# Side-chain swaps in a minibinder against molybdopterin synthase

The target is the molybdopterin synthase catalytic subunit from Pseudomonadota.

Target sequence: MILVSPADFSVADQIAALRQRTAGDAGALVSFTGYVRDYAQGQGTQSLYLEHYPGMCENEILSICQEAAARWSVLDYTVVHRVGELPLSEQIVLVAVASAHRGEAFRACEYIIDALKTRAPFWKRETLSDGQKFWVQQRESDTEKTEQWRHGDKGESA

Starting binder sequence: QEEDEEAKERFLKRMAEWLVEEAGYEDLEEVEKALEAAKNGDDKEAFELFQRIFRKLLKKQRR

In silico complex, binder last:
Amino acid sequence: MILVSPADFSVADQIAALRQRTAGDAGALVSFTGYVRDYAQGQGTQSLYLEHYPGMCENEILSICQEAAARWSVLDYTVVHRVGELPLSEQIVLVAVASAHRGEAFRACEYIIDALKTRAPFWKRETLSDGQKFWVQQRESDTEKTEQWRHGDKGESA
Amino acid sequence: QEEDEEAKERFLKRMAEWLVEEAGYEDLEEVEKALEAAKNGDDKEAFELFQRIFRKLLKKQRR
């Protein structure tokens, strides 16, 4: 299940739904939740604005999840990603993966998280408490992680 | 489908406002090429053009 929406979401409800869809077959569920944090070394992050390319965003997230499912025999997954204005400490994203064994769930979850950071069409603008606005830079480490998955460095073991 | 096109139009309006009005991105032809690609349904091309624009914008912002 993939949802891109400005609406907040319940982690507990999403986990319960994923468990129900995979009942009897899933032996493991791994999840990651991302939050808005202070990015400015104590300069006072007020909020983060997330823009997305509608339609393409959802399609790219689906492609990432399908790649992960093909590589690690994933039973099912949930990705919920918020967009719009997100105040400090708000939930940004949930990635949850269910599989027969924990190794596949961990690898697939990490792959999806890493790929989202560089491939999904999101743009981020930070607003500081004084009203200043800055675009958040994509980090070089995120790009390197994506390249490692493309070359198979992280994903060859199942 | 009609809701998807409306969401895309709102997205394109916000992007134009952000790049031109708020950030002051100077290469307006580059912005127009990205907007036109998106309007024509060339979404992958539009995304690549927007990514290029934002990378240039972020370099200037760091100074």

Every structure here is a computer model, and every effect on binding is predicted from those models rather than measured.

## 1. F54V

The swap F54V, in binder helix 3, improves predicted binding. The phenylalanine lies against target W123 and W135, whereas the smaller valine touches only W123. Meanwhile, binder W18 leaves target Y49, E51 and R125 and settles against W123. Removing the bulky ring may let the tryptophans of the two proteins fit together better. This candidate becomes the parent sequence, on which further swaps are made.

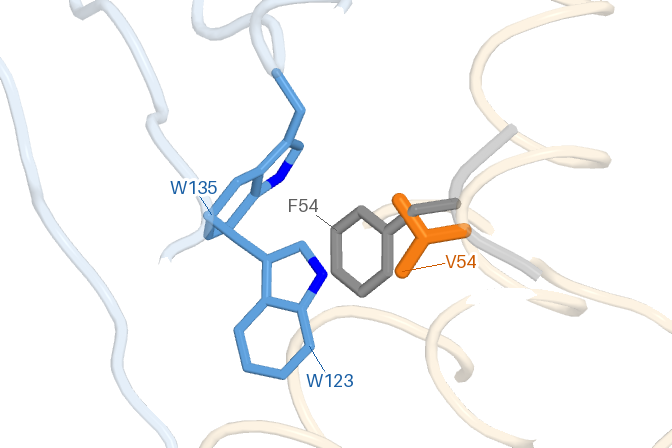
F54V beside target W123 and W135, with the old side chain in gray, the new one in orange and target residues in blue. These views use one predicted model apiece and draw its polar contacts as dashes; a bond that most other predictions lack is treated as absent in the text.

## 2. F47Y

With F47Y in helix 3, predicted binding is essentially unchanged. Both rings rest on target Y53, M56, P121 and W123, so this largely nonpolar patch seems to tolerate the added hydroxyl without rewarding it. The parent sequence keeps F47.

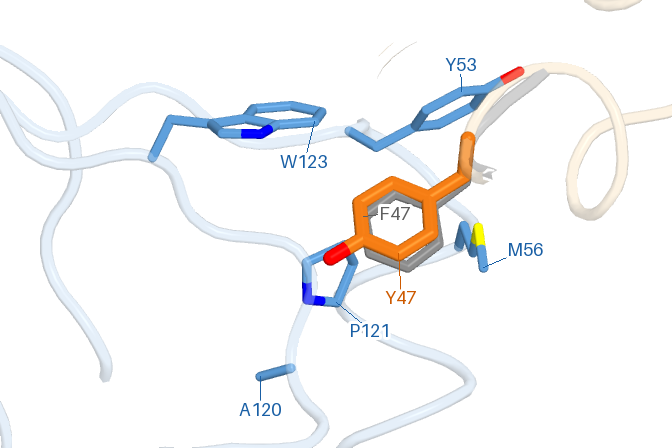
F47Y among target Y53, M56, A120, P121 and W123.

## 3. E22N

E22N, in helix 1, greatly reduces predicted binding. The glutamate forms a salt bridge with target R125, while the shorter, neutral asparagine finds no lasting partner. The binder also shifts, separating its F11 from target P54, its A46 from target Y53 and its F47 from target W123. Some new contacts form with target P54 and P121, but the result suggests that the glutamate helps hold the binder in a more favorable position. The swap is dropped.

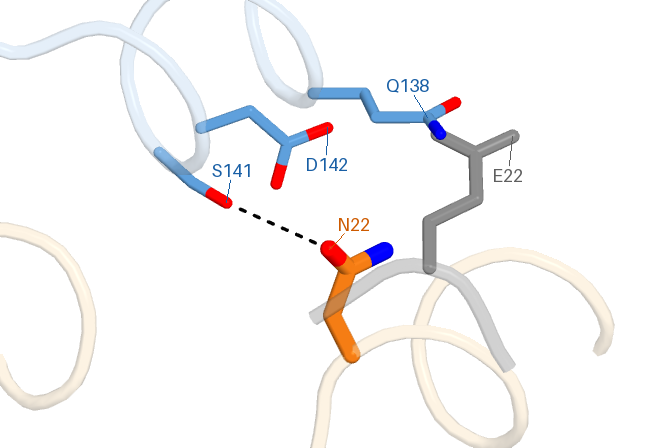
E22N, with the old binder overlaid on the new pose, and target Q138, S141 and D142.

## 4. E22A/D43E

Predicted binding falls sharply with E22A/D43E. In the parent sequence, E22 pairs with target R125, and D43 in helix 3 lies against target Y53 and hydrogen-bonds to it. The candidate cannot be placed reliably on the target, so its contacts are unknown. Losing the glutamate could be enough, given candidate 3, but the effect of lengthening D43 cannot be separated out. Neither swap is kept.

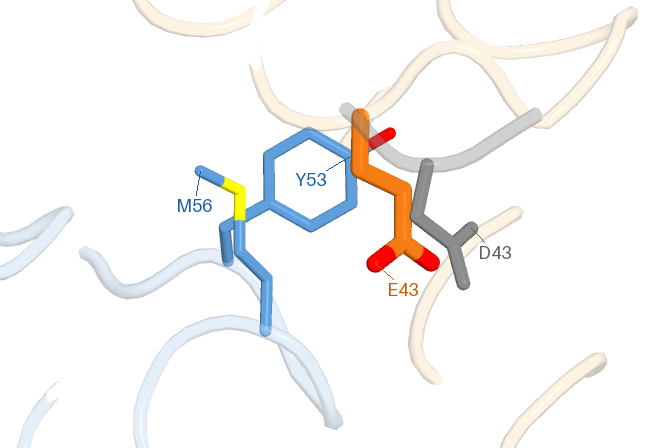
D43E near target Y53 and M56.

## 5. A38Y

A38Y, in helix 2, brings a large reduction in predicted binding. The alanine only grazes target Y53, and the tyrosine version has no trustworthy modelled arrangement. A large ring might crowd the interface or disturb the binder's own helices, though no contacts are available to settle this. A38 stays.

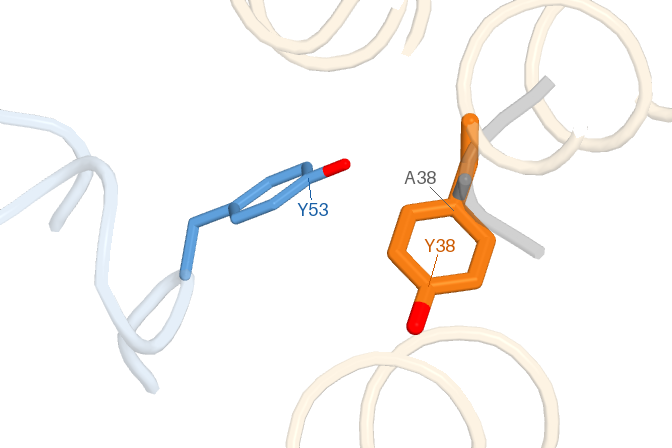
A38Y shown with target Y53.

## 6. L58V

Shortening a helix 3 side chain with L58V reduces predicted binding. Valine still meets target W135 and Q137, as leucine does. Elsewhere, binder W18 trades target W123 for R125, binder F50 loses target Y53, and binder V54 gains target W135. Leucine's extra reach may support better packing across this face, and the parent sequence retains it.

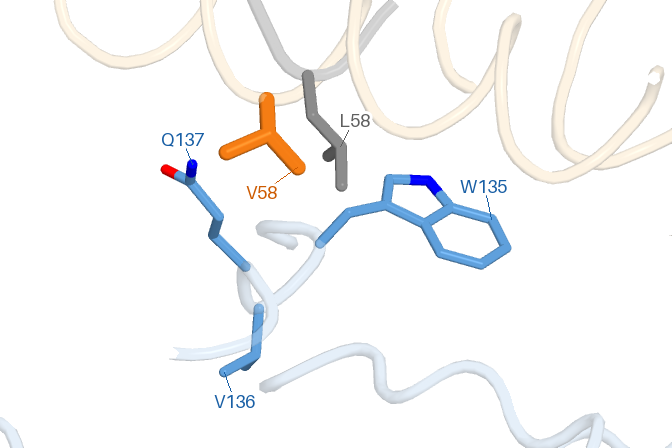
L58V alongside target W135, V136 and Q137.

## 7. F47H

Predicted binding is reduced by F47H. Histidine touches the same target residues as phenylalanine, Y53, M56, P121 and W123, so the contacts alone do not explain the loss. Since tyrosine is tolerated here, a reasonable inference is that the patch prefers a larger, less polar ring than histidine offers. The swap is discarded.

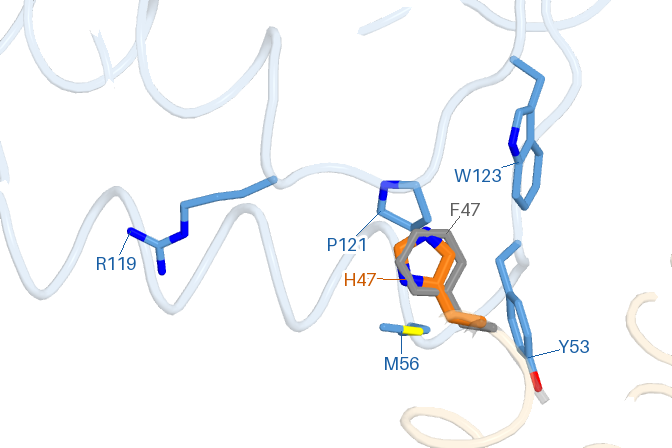
F47H with target Y53, M56, R119, P121 and W123.

## 8. F50M/Q51N/L58V

Together, the helix 3 swaps F50M/Q51N/L58V reduce predicted binding. M50 keeps the contact with target Y53 and adds W123, N51 preserves the hydrogen bond to target W123, and V58 stays on target W135 and Q137. Binder W18, however, comes off target W123, as it does with L58V alone. That swap could account for the loss, leaving the other two hard to judge. The parent sequence stands.

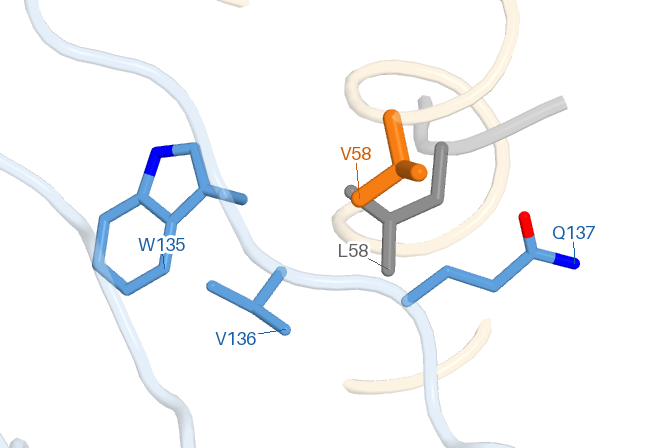
The L58V swap of this candidate, by target W135, V136 and Q137.

## 9. K8V/L19F/F47Y

Combining K8V/L19F/F47Y improves predicted binding. In helix 1, K8 brushes target Y53 and P54, V8 brushes only P54, and neither residue at position 19 engages the target consistently. Y47 keeps the partners of F47, while binder E22 gains a hydrogen bond to target W135. F47Y makes little difference alone, so the helix 1 swaps may subtly adjust the binder's packing, but no single swap can take the credit. All three enter the parent sequence.

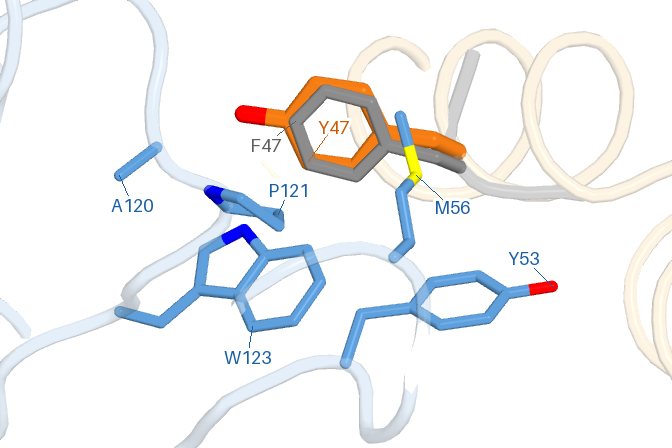
The F47Y swap of this candidate, with target Y53, M56, A120, P121 and W123.

## 10. F11M/K33E

The pair F11M/K33E lowers predicted binding. F11, in helix 1, spreads across target E51, H52, Y53, P54 and W123, and methionine loses H52 and W123 from that set. Binder E22 also exchanges its hydrogen bond to target W135 for a salt bridge with R125. Position 33 in helix 2 has no stable target contact either way, making the missing ring the likelier cause. Neither swap carries forward.

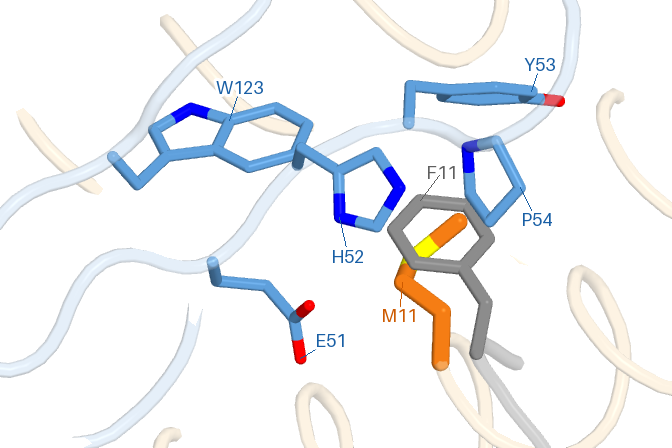
F11M against target E51, H52, Y53, P54 and W123.

## 11. A7R/F11M/A46T

With A7R/F11M/A46T, predicted binding is greatly reduced. In helix 1, A7 only skims target P54, whereas R7 lies against it and forms a salt bridge with target E58. T46 in helix 3 keeps alanine's contact with target Y53. M11 again misses target H52 and W123, and binder W18, E22 and D43 lose target W123, W135 and M56, respectively. These scattered losses apparently outweigh the new charge pair, although the blame cannot be divided among the swaps. The candidate is set aside.

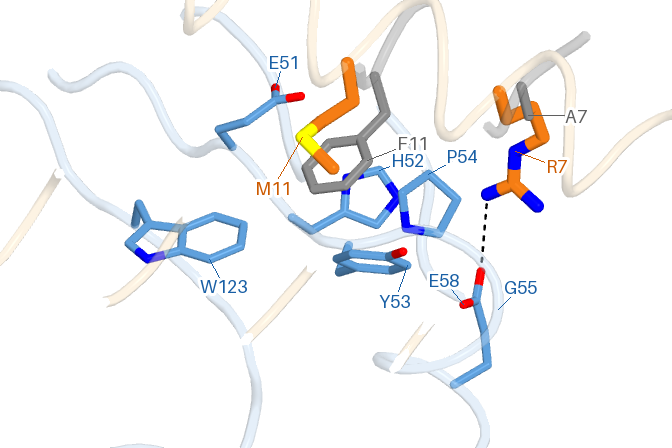
F11M and A7R with target E51, H52, Y53, P54, G55, E58 and W123.

## 12. W18L/E22Y/L58N

A steep drop in predicted binding follows W18L/E22Y/L58N. In helix 1, L18 reaches target W135 but no longer W123, and Y22 gives up the hydrogen bond to target W135 without finding another partner. In helix 3, the polar N58 keeps target W135 but loses Q137. Each swap thins the contacts around the target's tryptophans, so all may contribute. None is retained.

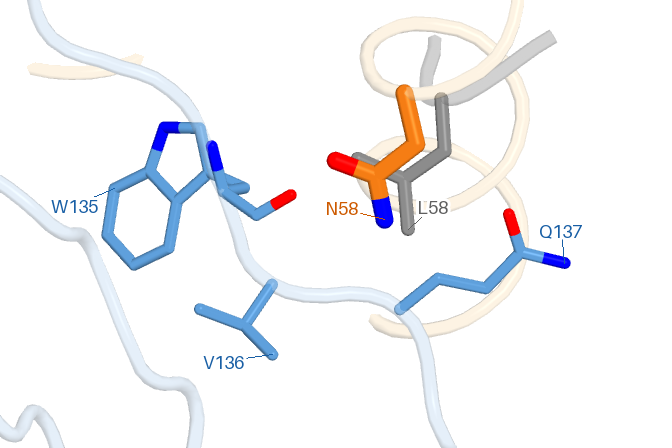
L58N next to target W135, V136 and Q137.

## 13. W18M/E48R

W18M/E48R reduces predicted binding. The flexible methionine keeps target W135 but leaves W123 for Y49 and E51, and binder E22 switches from target W135 to R125. Position 48 in helix 3 makes no persistent target contact before or after. The likeliest reading is that tryptophan's broad ring is valuable for spanning target W123 and W135, though W18M is not tested alone. The parent sequence stays as it is.

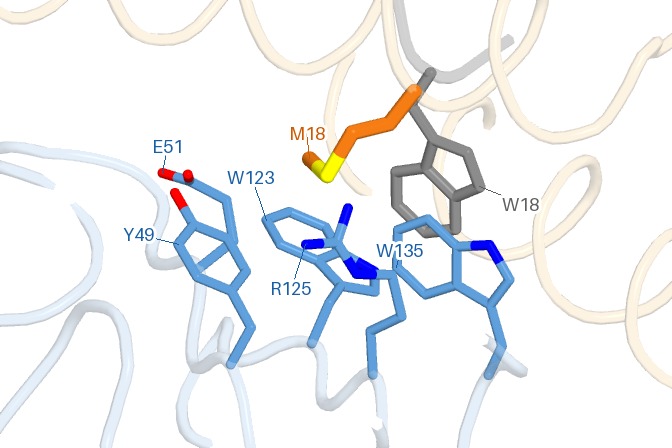
W18M among target Y49, E51, W123, R125 and W135.

## 14. F11M

On its own, F11M reduces predicted binding. Contacts with target H52 and W123 disappear again, and binder Y47 loses target Y53. Binder A7 and V8 settle onto target P54, but this does not compensate. With the swap isolated, a flat aromatic ring appears to cover this surface better than a flexible chain. F11 remains.

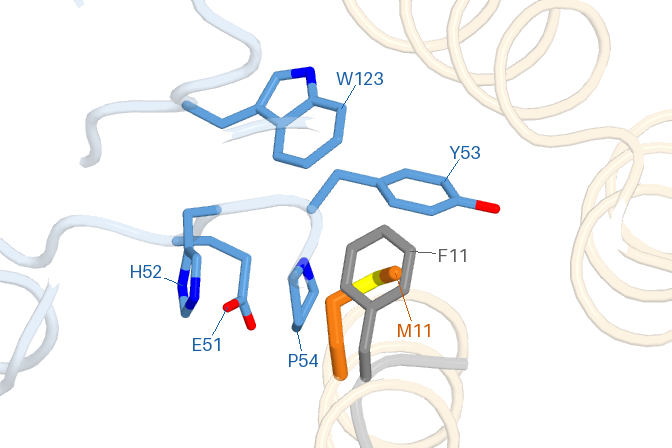
F11M alone, with target E51, H52, Y53, P54 and W123.

## 15. F11M/L58V

Predicted binding is lower for F11M/L58V. M11 shows the familiar loss of target H52 and W123, while V58 keeps leucine's partners, target W135 and Q137. Each swap is unfavorable separately, and there is no sign that one rescues the other. Both are dropped.

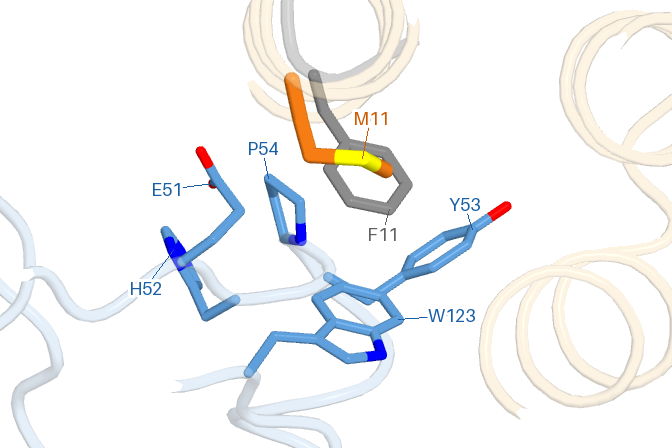
The F11M swap of this candidate, near target E51, H52, Y53, P54 and W123.

## 16. D4L/A7R

D4L/A7R, near the start of helix 1, improves predicted binding. D4 has no regular partner, but leucine lies on the target loop at P54 and G55. R7 turns alanine's glancing contact with target P54 into packing, hydrogen-bonds to target H52 and forms a salt bridge with target E58. Together they seem to extend the interface through nonpolar contact and complementary charge, though their separate shares are unknown. A7R also appears in candidate 11, a reminder that a poor combination need not condemn each member. Both swaps join the parent sequence.

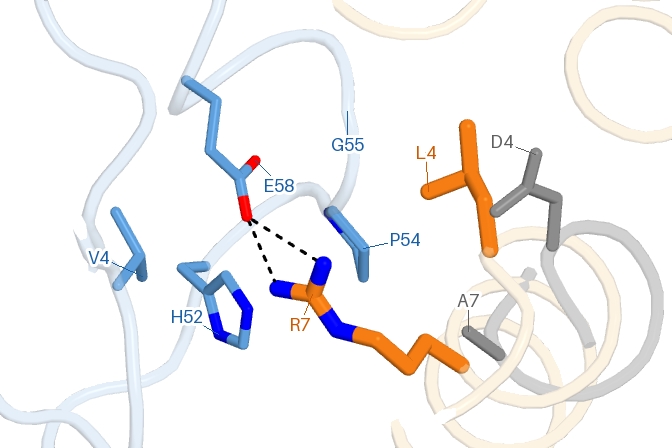
A7R and D4L with target V4, H52, P54, G55 and E58.

## 17. F11Y/E22Y/K44R

F11Y/E22Y/K44R strongly reduces predicted binding. Y11 holds target H52 and P54 but loses E51, Y53 and W123, perhaps because its hydroxyl displaces the ring. Y22 forfeits the hydrogen bond to target W135, and binder W18 leaves target W123. In helix 3, R44 preserves lysine's salt bridge with target E60 and adds contact with M56. The losses point toward the helix 1 swaps without isolating either, and the candidate is not kept.

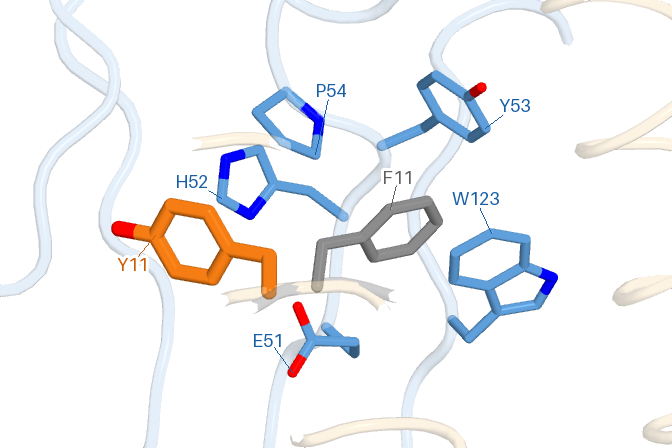
F11Y beside target E51, H52, Y53, P54 and W123.

## What this target wants from a binder

Candidate 16 is the best design overall. It carries D4L/A7R/K8V/L19F/F47Y/F54V, its interface is modelled with confidence, and its predicted binding is greatly improved over the start.

Final binder sequence: QEELEERVERFLKRMAEWFVEEAGYEDLEEVEKALEAAKNGDDKEAYELFQRIVRKLLKKQRR

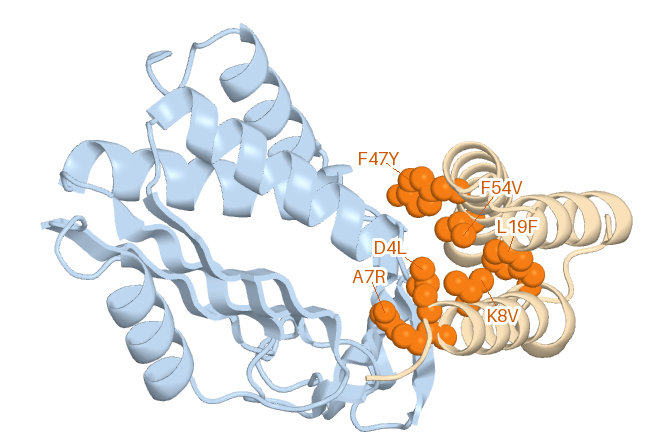
The final complex, with the target in pale blue, the binder in pale orange and side chains that differ from the start as orange spheres.

The predictions favor aromatic packing from binder helices 1 and 3 over target Y53, W123 and W135. On the binder, that means phenylalanine at 11, phenylalanine or tyrosine at 47, and probably tryptophan at 18. Size preferences are local: valine does better than phenylalanine at 54, yet worse than leucine at 58.

Around this core, the predictions favor glutamate at binder position 22, within reach of target R125 or W135, and the pairing of binder L4 and R7 beside target P54 and E58. The best model also has salt bridges from binder R14 and K44 to target E51 and E60, and hydrogen bonds from binder D43, Q51 and Q61 to target Y53, W123 and the W135 backbone, though none of these is tested alone.

The binder swaps to avoid are F11M, E22N, A38Y, F47H and L58V, each of which reduces predicted binding by itself. More broadly, every candidate that replaces binder F11, W18 or E22 is predicted to bind less well than its parent sequence.